# Reshaping a nanobody against bacterial thioredoxin

Our target is a bacterial thioredoxin, a member of a family of small proteins that carry out thiol–disulfide exchange. The site we are looking at brings together a loop rich in charged and aromatic residues, the end of a helix and a neighboring strand.

Here is the target: MEHLTLDTFKTKVFDFENSKEWKFEGDKPCIIDFYADWCGPCKMVAPILEELSKEYDGKVDIYKIDTEKEQELAGVFGIRSIPSILFVPMNAQPQMAAGALPKNAFEQAIKEVLSVEK

And here is our starting nanobody, numbered sequentially rather than by an antibody scheme: QVQLQESGGGVVGPGGSLRLACAFSGRLRRITELAWFRQTPGEERDFVAAIKVFVVETSYGDFVEGRFTITRDNAKNTVNLQMNFLKPEDTADYYCAAIRPSPSGKYEYYWGQGTQVTVSS

In silico complex, binder last:
Amino acid sequence: MEHLTLDTFKTKVFDFENSKEWKFEGDKPCIIDFYADWCGPCKMVAPILEELSKEYDGKVDIYKIDTEKEQELAGVFGIRSIPSILFVPMNAQPQMAAGALPKNAFEQAIKEVLSVEK
Amino acid sequence: QVQLQESGGGVVGPGGSLRLACAFSGRLRRITELAWFRQTPGEERDFVAAIKVFVVETSYGDFVEGRFTITRDNAKNTVNLQMNFLKPEDTADYYCAAIRPSPSGKYEYYWGQGTQVTVSS
Repeated sequence: MEHLTLDTFKTKVFDFENSKEWKFEGDKPCIIDFYADWCGPCKMVAPILEELSKEYDGKVDIYKIDTEKEQELAGVFGIRSIPSILFVPMNAQPQMAAGALPKNAFEQAIKEVLSVEK
Repeated sequence: QVQLQESGGGVVGPGGSLRLACAFSGRLRRITELAWFRQTPGEERDFVAAIKVFVVETSYGDFVEGRFTITRDNAKNTVNLQMNFLKPEDTADYYCAAIRPSPSGKYEYYWGQGTQVTVSS
């Protein structure tokens, strides 16, 4: 799974430096995992996202953001706890879920928030 | 810089309703959150409600207890606070805030001048 930095986030997701309103730059819905290496529950989410990345290949992009390295990105989204999972649809504002999710919760969000069927 | 102006304060009886508005102008880039706070004389400002700019998320202080609703109107560049079932303890100066994250991970707050809400018993 690809890690986003400040620069790649602005190119692939949203250029918050040049827009005051949400404007998604990507061509597919995506999921963004805000994590840190010290976060135990984040490690539980990682294998679930790896499975989903394979199952939704070509339909949903899955990215990771290391909150220790990308503190400004965490601040832009008001991350107060990790893991936090951002669900980015094509034509609406993204939605955030706090805490570790089971696989079926991810699948529900992919269907309902991202409007993607398997 | 960001400029903020509150309006809609006034006097109301217990159980009544008021709608506060906050108009924003100036440098709005990198504003990621808009909020309402309140303050009584001699006390620190208390968090009332916030709405995030880039994600679908609102939050409320515990004392709100479902009585207040924060919304944005992008066409008017306003953030609004609908206050229902007002109690005397809601009497305070209400301040609008805009929040900009800094590269260091800290937050910069920009404040309006306040609008007084008085709930008479």

No affinity measurements back what follows; the structures and outcomes are all predictions.

At the start, the binder's CDR1 loop meets the target's Glu17, Lys20, Glu72 and Val76. CDR2 covers a hydrophobic patch that includes the target's Phe14, Phe16 and Phe77, while CDR3 rests on the helix at Gly75 and Val76. Each variant is made from the best design so far, which we will call the current lead.

## Isoleucine in place of Leu28, lysine in place of Arg29

We begin in CDR1, where Leu28 lies against the target's Lys20 and Arg29 grazes its Glu17 and Asn18. The pair is computed to be about neutral, so we keep the starting design.

Ile28 only brushes Lys20, Lys29 stays as peripheral as arginine, and the binder's Asn74 gains contact with the target's Glu21. Both substitutions preserve side-chain character, which may explain the small effect.

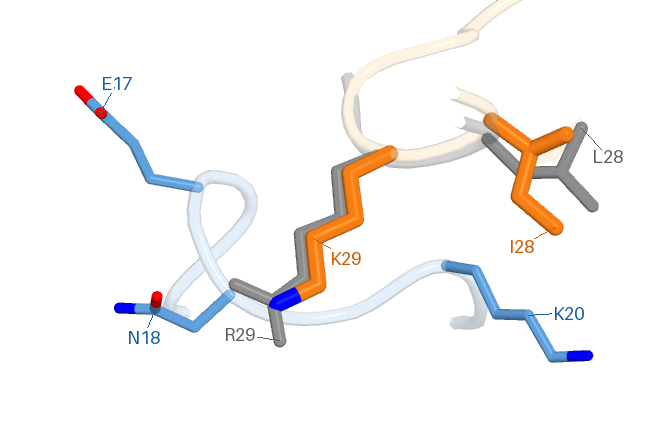
Ile28 and Lys29 near the target's Glu17, Asn18 and Lys20, with old side chains gray, new ones orange and target residues blue. Throughout, dashed lines are the polar contacts of just the one model drawn; the discussion ignores those that don't recur across predictions.

## Aspartate in place of Leu28, histidine in place of Val55

Leu28 touches the target's Lys20, while Val55, in CDR2, sits against its Phe77 and Pro94. This variant is computed to be strongly unfavorable.

No reliable bound arrangement emerges. Making two hydrophobic contact residues polar is a plausible cause, but we cannot divide the blame.

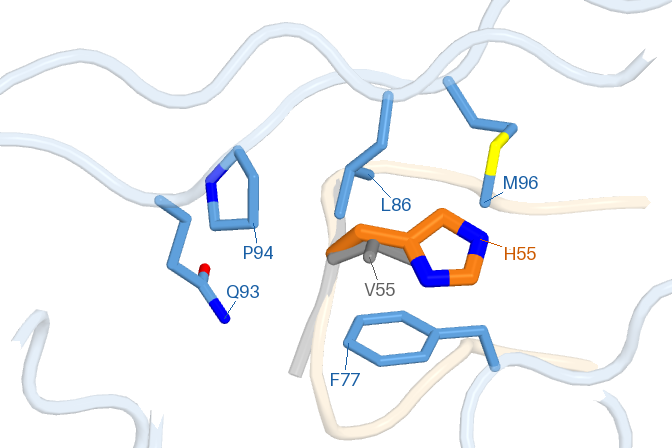
Histidine in place of Val55, with the target's Phe77, Leu86 and Pro94.

## Valine in place of Thr32

Thr32, in CDR1, leans on Val76 of the target's helix. The substitution is computed to be favorable and gives us a new lead.

Val32 touches the same partner. Valine has nearly threonine's shape, with a methyl replacing the hydroxyl, so it probably suits that nonpolar neighbor without needing more room.

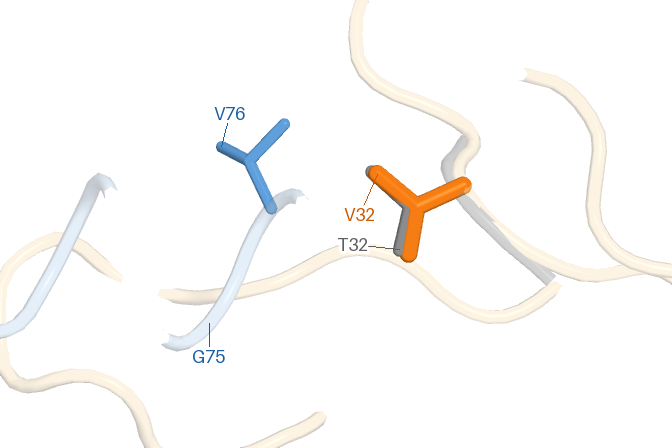
Valine in place of Thr32, beside the target's Gly75 and Val76.

## Tyrosine in place of Phe54

In the current lead, Phe54 of CDR2 nestles among the target's Phe14, Glu21, Trp22 and Val76. Adding a hydroxyl is computed to be roughly neutral, and phenylalanine stays.

Tyr54 keeps Phe14 and Val76, trading the other partners for the target's Phe16. The shared aromatic ring appears to do the work.

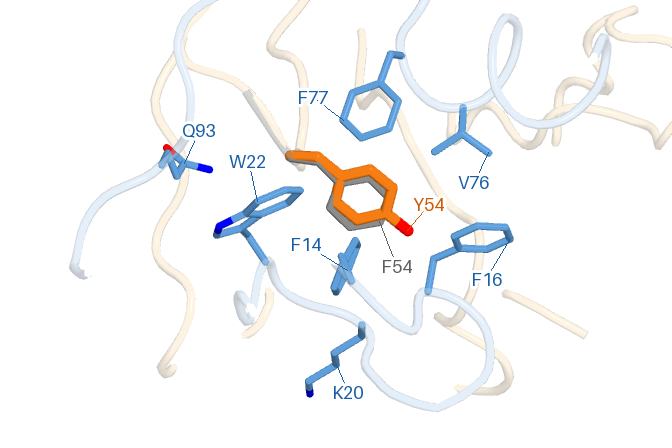
Tyrosine in place of Phe54, among the target's Phe14, Phe16, Trp22 and Val76.

## Phenylalanine in place of Leu28, proline in place of Phe54

Now the residue against the target's Lys20 changes together with the ring in its aromatic patch. The combination is computed to be highly unfavorable.

The nanobody can no longer be placed with confidence. Proline removes the aromatic ring and constrains the backbone, which could disrupt CDR2, although Phe28 may contribute too.

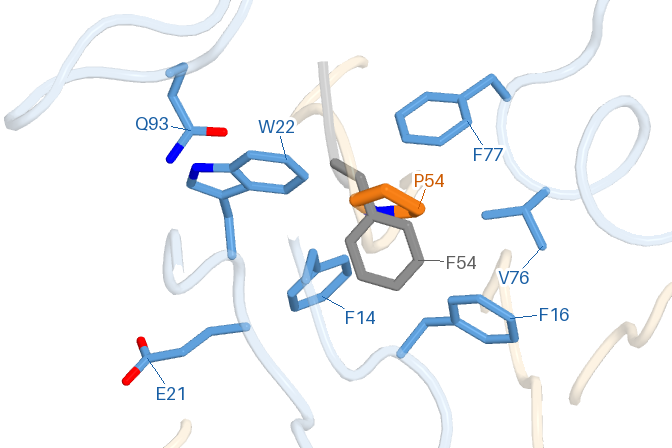
Proline in place of Phe54, with the target's Phe14, Trp22 and Val76.

## Threonine in place of Arg30

Arg30, in CDR1, forms salt bridges with the target's Glu17 and Glu72 and lies along Phe16 and Glu17. Threonine here is computed to be unfavorable.

Thr30 finds no lasting partner. In the binder's framework, Asn74 gains a hydrogen bond to the target's Glu21, while Asn77 loses one to its Lys20. A short, neutral side chain presumably cannot replace arginine between two acids.

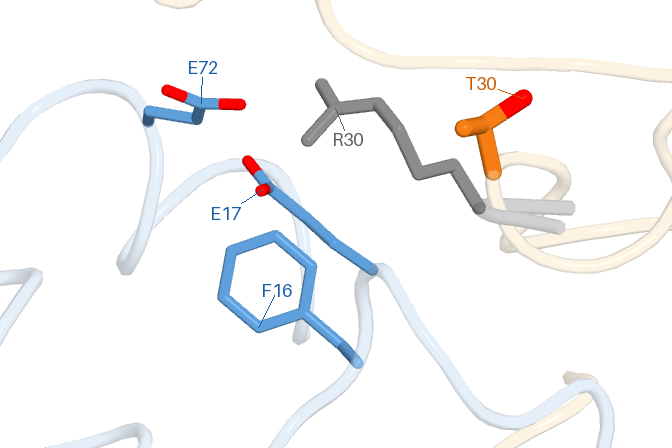
Threonine in place of Arg30, near the target's Phe16, Glu17 and Glu72.

## Glutamate in place of Lys52

Lys52, in CDR2, hydrogen-bonds to the backbone of the target's Phe77. Reversing its charge is computed to be unfavorable.

Glu52 makes no consistent contact. Lysine can donate a hydrogen bond to a backbone carbonyl and charged glutamate cannot, which likely accounts for the loss.

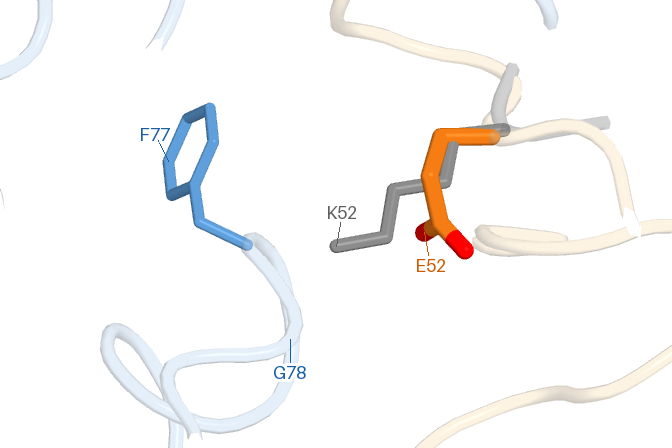
Glutamate in place of Lys52, by the target's Phe77 and Gly78.

## Tyrosine in place of Val56

Further along CDR2, Val56 touches the target's Gln93 and Gln95 and makes a backbone-to-backbone hydrogen bond with Pro94. The larger residue is computed to be unfavorable.

Tyr56 keeps that bond and Gln93 but loses Gln95, and the salt bridge from framework Arg72 to the target's Glu21 disappears. Compact valine may fit better beside this strand.

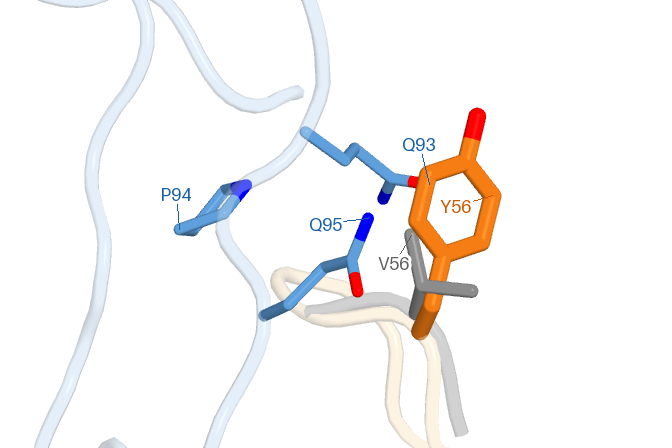
Tyrosine in place of Val56, alongside the target's Gln93, Pro94 and Gln95.

## Leucine in place of Phe54

We return to the ring that contacts the target's Phe14, Glu21, Trp22 and Val76. Leucine is computed to be unfavorable by a wide margin.

The prediction yields no dependable complex. Since this is a lone substitution, we can infer that hydrophobicity is not enough here: the ring's size or flat face seems to matter.

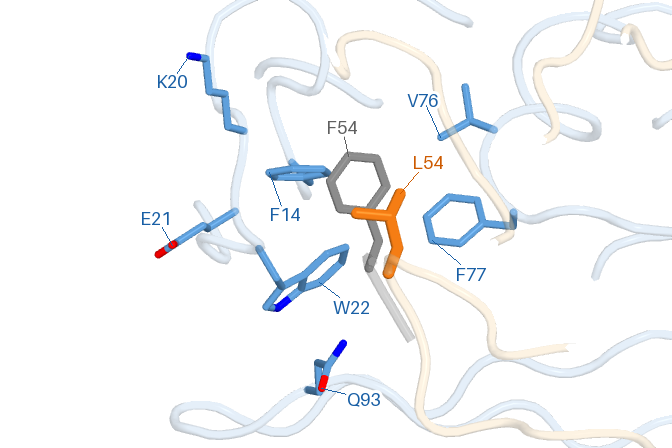
Leucine in place of Phe54, with the target's Phe14, Glu21, Trp22 and Val76.

## Leucine in place of Arg29

Back in CDR1, Arg29 of the current lead rests against only the target's Asn18. This substitution is computed to be strongly favorable, and we carry it forward with Val32.

Leu29 lies along the target's Glu17, Asn18, Ser19 and Lys20, and the binder's Phe54 picks up the target's Phe16. Why leucine against a polar loop? Even polar residues offer carbon surface, and leucine probably fits it more snugly than flexible, charged arginine or lysine.

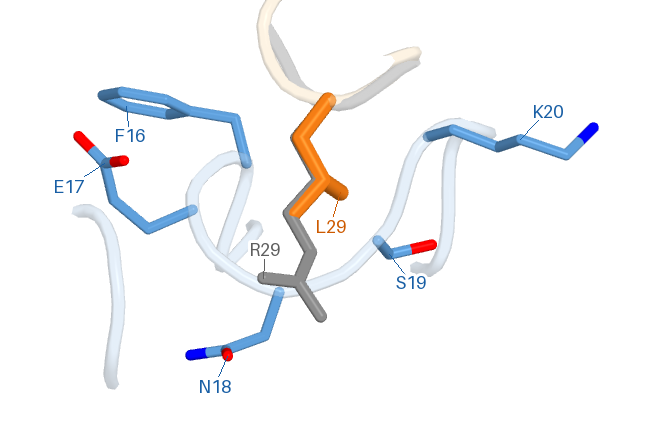
Leucine in place of Arg29, beside the target's loop from Phe16 to Lys20.

## Aspartate in place of Leu29

That leucine, spanning the target's Glu17 to Lys20, now becomes an acid. The result is computed to be strongly unfavorable.

Asp29 merely skims Glu17 and Ser19. The binder's Phe54 loses the target's Phe16, and its Arg72 salt bridge and Asn74 packing with the target's Glu21 go too. Lost nonpolar contact and repulsion from Glu17 may both contribute.

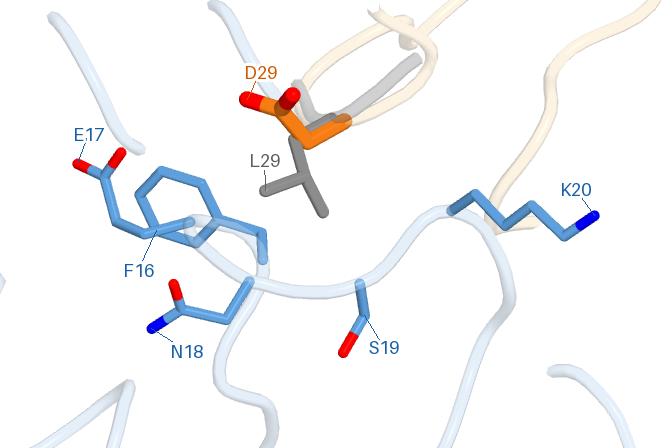
Aspartate in place of Leu29, near the target's Glu17, Asn18, Ser19 and Lys20.

## Valine in place of Pro101, leucine in place of Tyr107

Let's turn to CDR3. Pro101 covers the target's Gly75 and Val76, while Tyr107 touches Gly75 and hydrogen-bonds to its backbone. Together the substitutions are computed to be favorable, and both join the current lead.

Val101 keeps proline's partners, whereas Leu107 loses the hydrogen bond and hardly reaches Gly75. These contacts do not explain the gain, and we cannot credit either change alone.

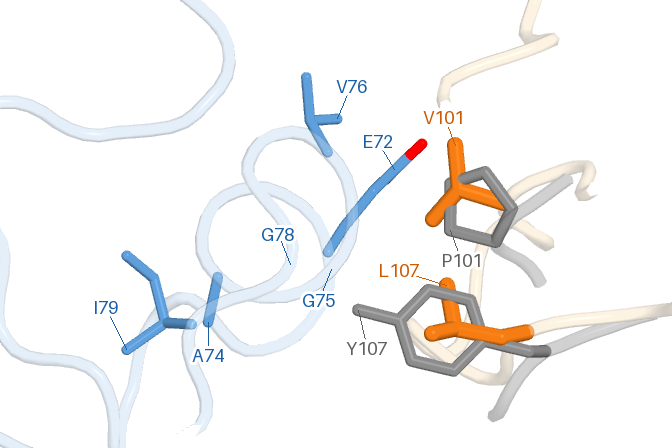
Valine in place of Pro101 and leucine in place of Tyr107, near the target's Gly75 and Val76.

## Serine in place of Leu29, isoleucine in place of Val55

Leu29 lines the target's loop, and Val55 now contacts the target's Phe77, Leu86, Pro94 and Gln95. This pairing is computed to be unfavorable.

Ser29 just grazes the target's Glu17, and Ile55 retains only Phe77 and Pro94. The binder's Lys52 loses its hydrogen bond, though its Arg30 gains packing against the target's Phe16 and Glu17. Thinner contact at either edited position could be responsible.

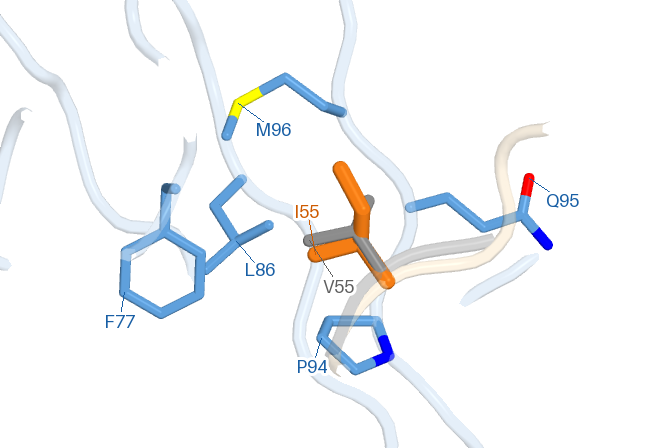
Isoleucine in place of Val55, with the target's Phe77, Leu86, Pro94 and Gln95.

## Aspartate in place of Leu29, arginine in place of Phe54

Here Leu29 follows the target's Glu17 to Lys20, and Phe54 meets its Phe14, Phe16, Glu21, Trp22 and Val76. Putting charges at both positions is computed to be severely unfavorable.

We get no trustworthy binding geometry. Asp29 was already costly alone, so arginine's share is unknown, although a charge probably suits the aromatic patch poorly.

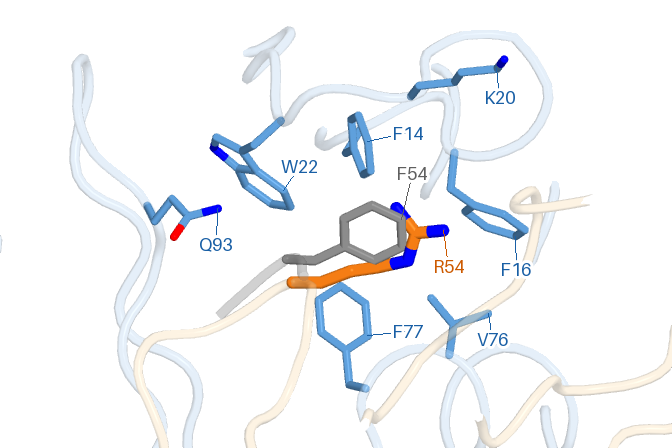
Arginine in place of Phe54, with the target's Phe14, Phe16, Trp22 and Val76.

## Isoleucine in place of Val55

This time Val55, against the target's Phe77, Leu86, Pro94 and Gln95, changes by itself. The variant is computed to be essentially neutral, so valine remains.

Ile55 keeps Phe77 and Pro94 and exchanges the others for the target's Met96, while the binder's Lys52 again loses its hydrogen bond. That tolerance points to serine as the likely liability in the earlier pair. It also suggests that Glu52 cost more than a hydrogen bond, perhaps through its negative charge.

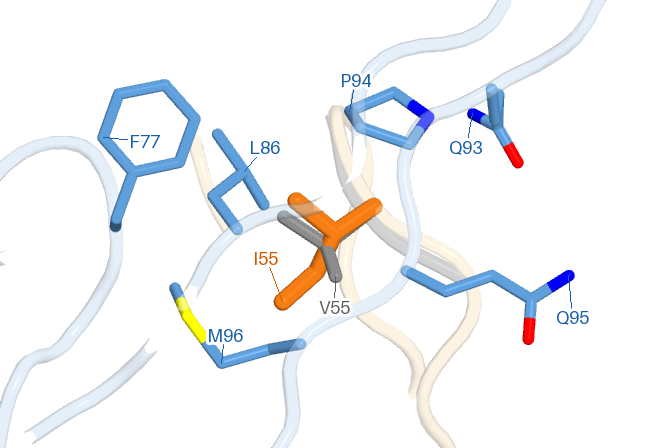
Isoleucine in place of Val55, near the target's Phe77, Pro94 and Met96.

## Asparagine in place of Leu29

What about a polar residue of roughly leucine's size against the target's Glu17 to Lys20? It is computed to be unfavorable.

Asn29 hydrogen-bonds to both the backbone and side chain of Glu17, and the binder's Arg30 gains packing there, but leucine's broad contact is gone. Such bonds compete with water and apparently do not repay the loss.

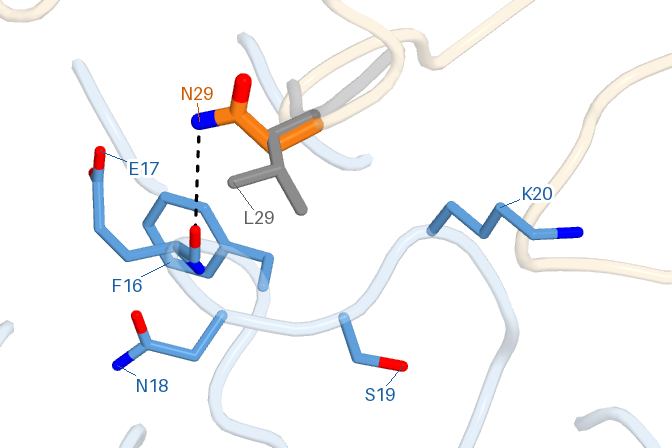
Asparagine in place of Leu29, by the target's Glu17, Asn18, Ser19 and Lys20.

## Asparagine in place of Lys52, threonine in place of Gly105

Lys52 bonds to the target's Phe77 backbone, while Gly105, in CDR3, lightly touches its Gln71, Glu72 and Gly75. This variant is computed to be unfavorable.

Thr105 settles against Glu72, but Asn52 only brushes the target's Gln93. The binder's Phe54 gains a backbone hydrogen bond to Gln93 while losing the target's Glu21 and Trp22, and framework Arg72 loses its salt bridge. CDR2 may have shifted, through either substitution.

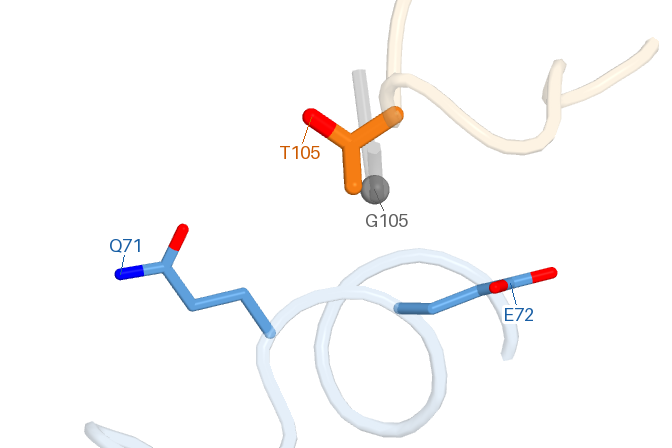
Threonine in place of Gly105, beside the target's Gln71 and Glu72.

## Leucine in place of Val32

Val32 rests on the target's Val76, and leucine adds one carbon. The change is computed to be strongly unfavorable.

Leu32 still touches Val76, and the binder's Arg30 gains the target's Phe16. However, its Phe54 loses the target's Trp22 and its Arg72 loses the bridge to Glu21. A side chain longer than valine or threonine may push neighboring contacts out of alignment.

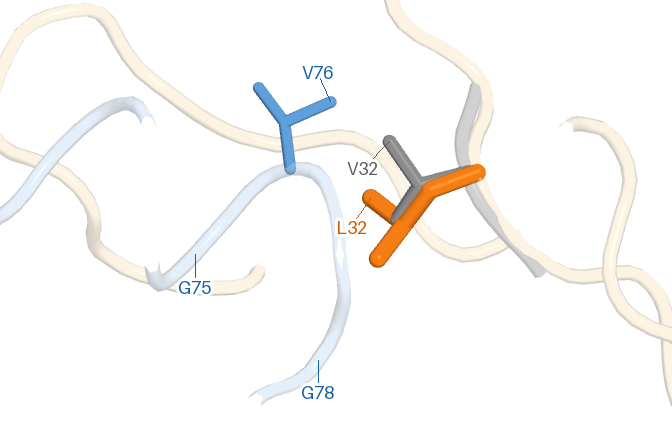
Leucine in place of Val32, near the target's Gly75, Val76 and Gly78.

## Valine in place of Phe54

A small, branched residue now replaces the ring among the target's Phe14, Phe16, Glu21, Trp22 and Val76. This is computed to be highly unfavorable.

Val54 touches the target's Trp22 and Phe77 and makes a backbone hydrogen bond to Gln93, but loses the other partners. The binder's Lys52 hydrogen bond and Arg72 salt bridge also vanish. Like leucine, valine seems unable to fill the ring's place.

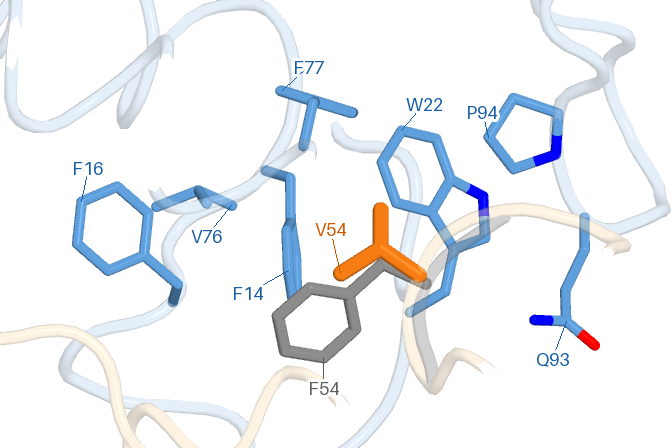
Valine in place of Phe54, with the target's Phe14, Trp22, Phe77 and Gln93.

## The final design and what this target wants

Our best design carries leucine in place of Arg29, valine in place of Thr32, valine in place of Pro101 and leucine in place of Tyr107. It is computed to be far more favorable than the start, with a confidently predicted interface.

Here is its sequence: QVQLQESGGGVVGPGGSLRLACAFSGRLLRIVELAWFRQTPGEERDFVAAIKVFVVETSYGDFVEGRFTITRDNAKNTVNLQMNFLKPEDTADYYCAAIRVSPSGKLEYYWGQGTQVTVSS

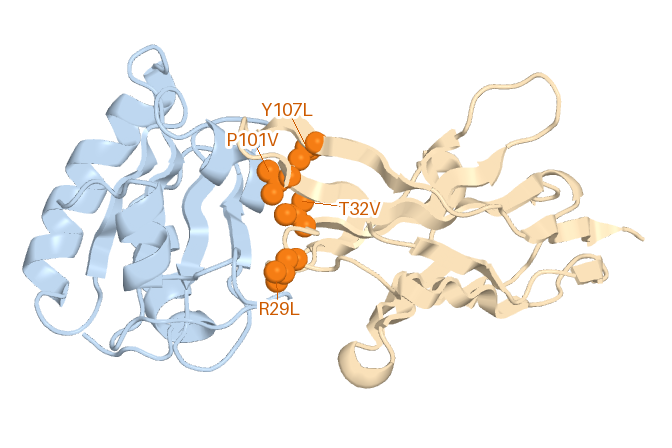
The final complex, with the target pale blue, the binder pale orange and side chains that differ from the start as orange spheres.

So what do the predictions favor? First, an aromatic ring at binder position 54, phenylalanine or tyrosine, against the target's patch around Phe14, Phe16 and Val76. Around it they favor well-fitted aliphatic side chains: leucine at 29 along the target's loop, valine at 32 and 56, and valine or isoleucine at 55. The binder's Val101 and Leu107 are supported only as a pair.

They also favor keeping the binder's Arg30 between the target's Glu17 and Glu72, and its Lys52 beside the target's Phe77 backbone. The bridge from framework Arg72 to the target's Glu21 is missing in several poorer variants, though it is never tested directly.

The predictions argue against nonaromatic residues at 54, polar or charged ones at 29, an acid at 52, a short neutral residue at 30, and extra bulk at 32 or 56. On this surface, a side chain's size and shape appear to count as much as its hydrophobicity.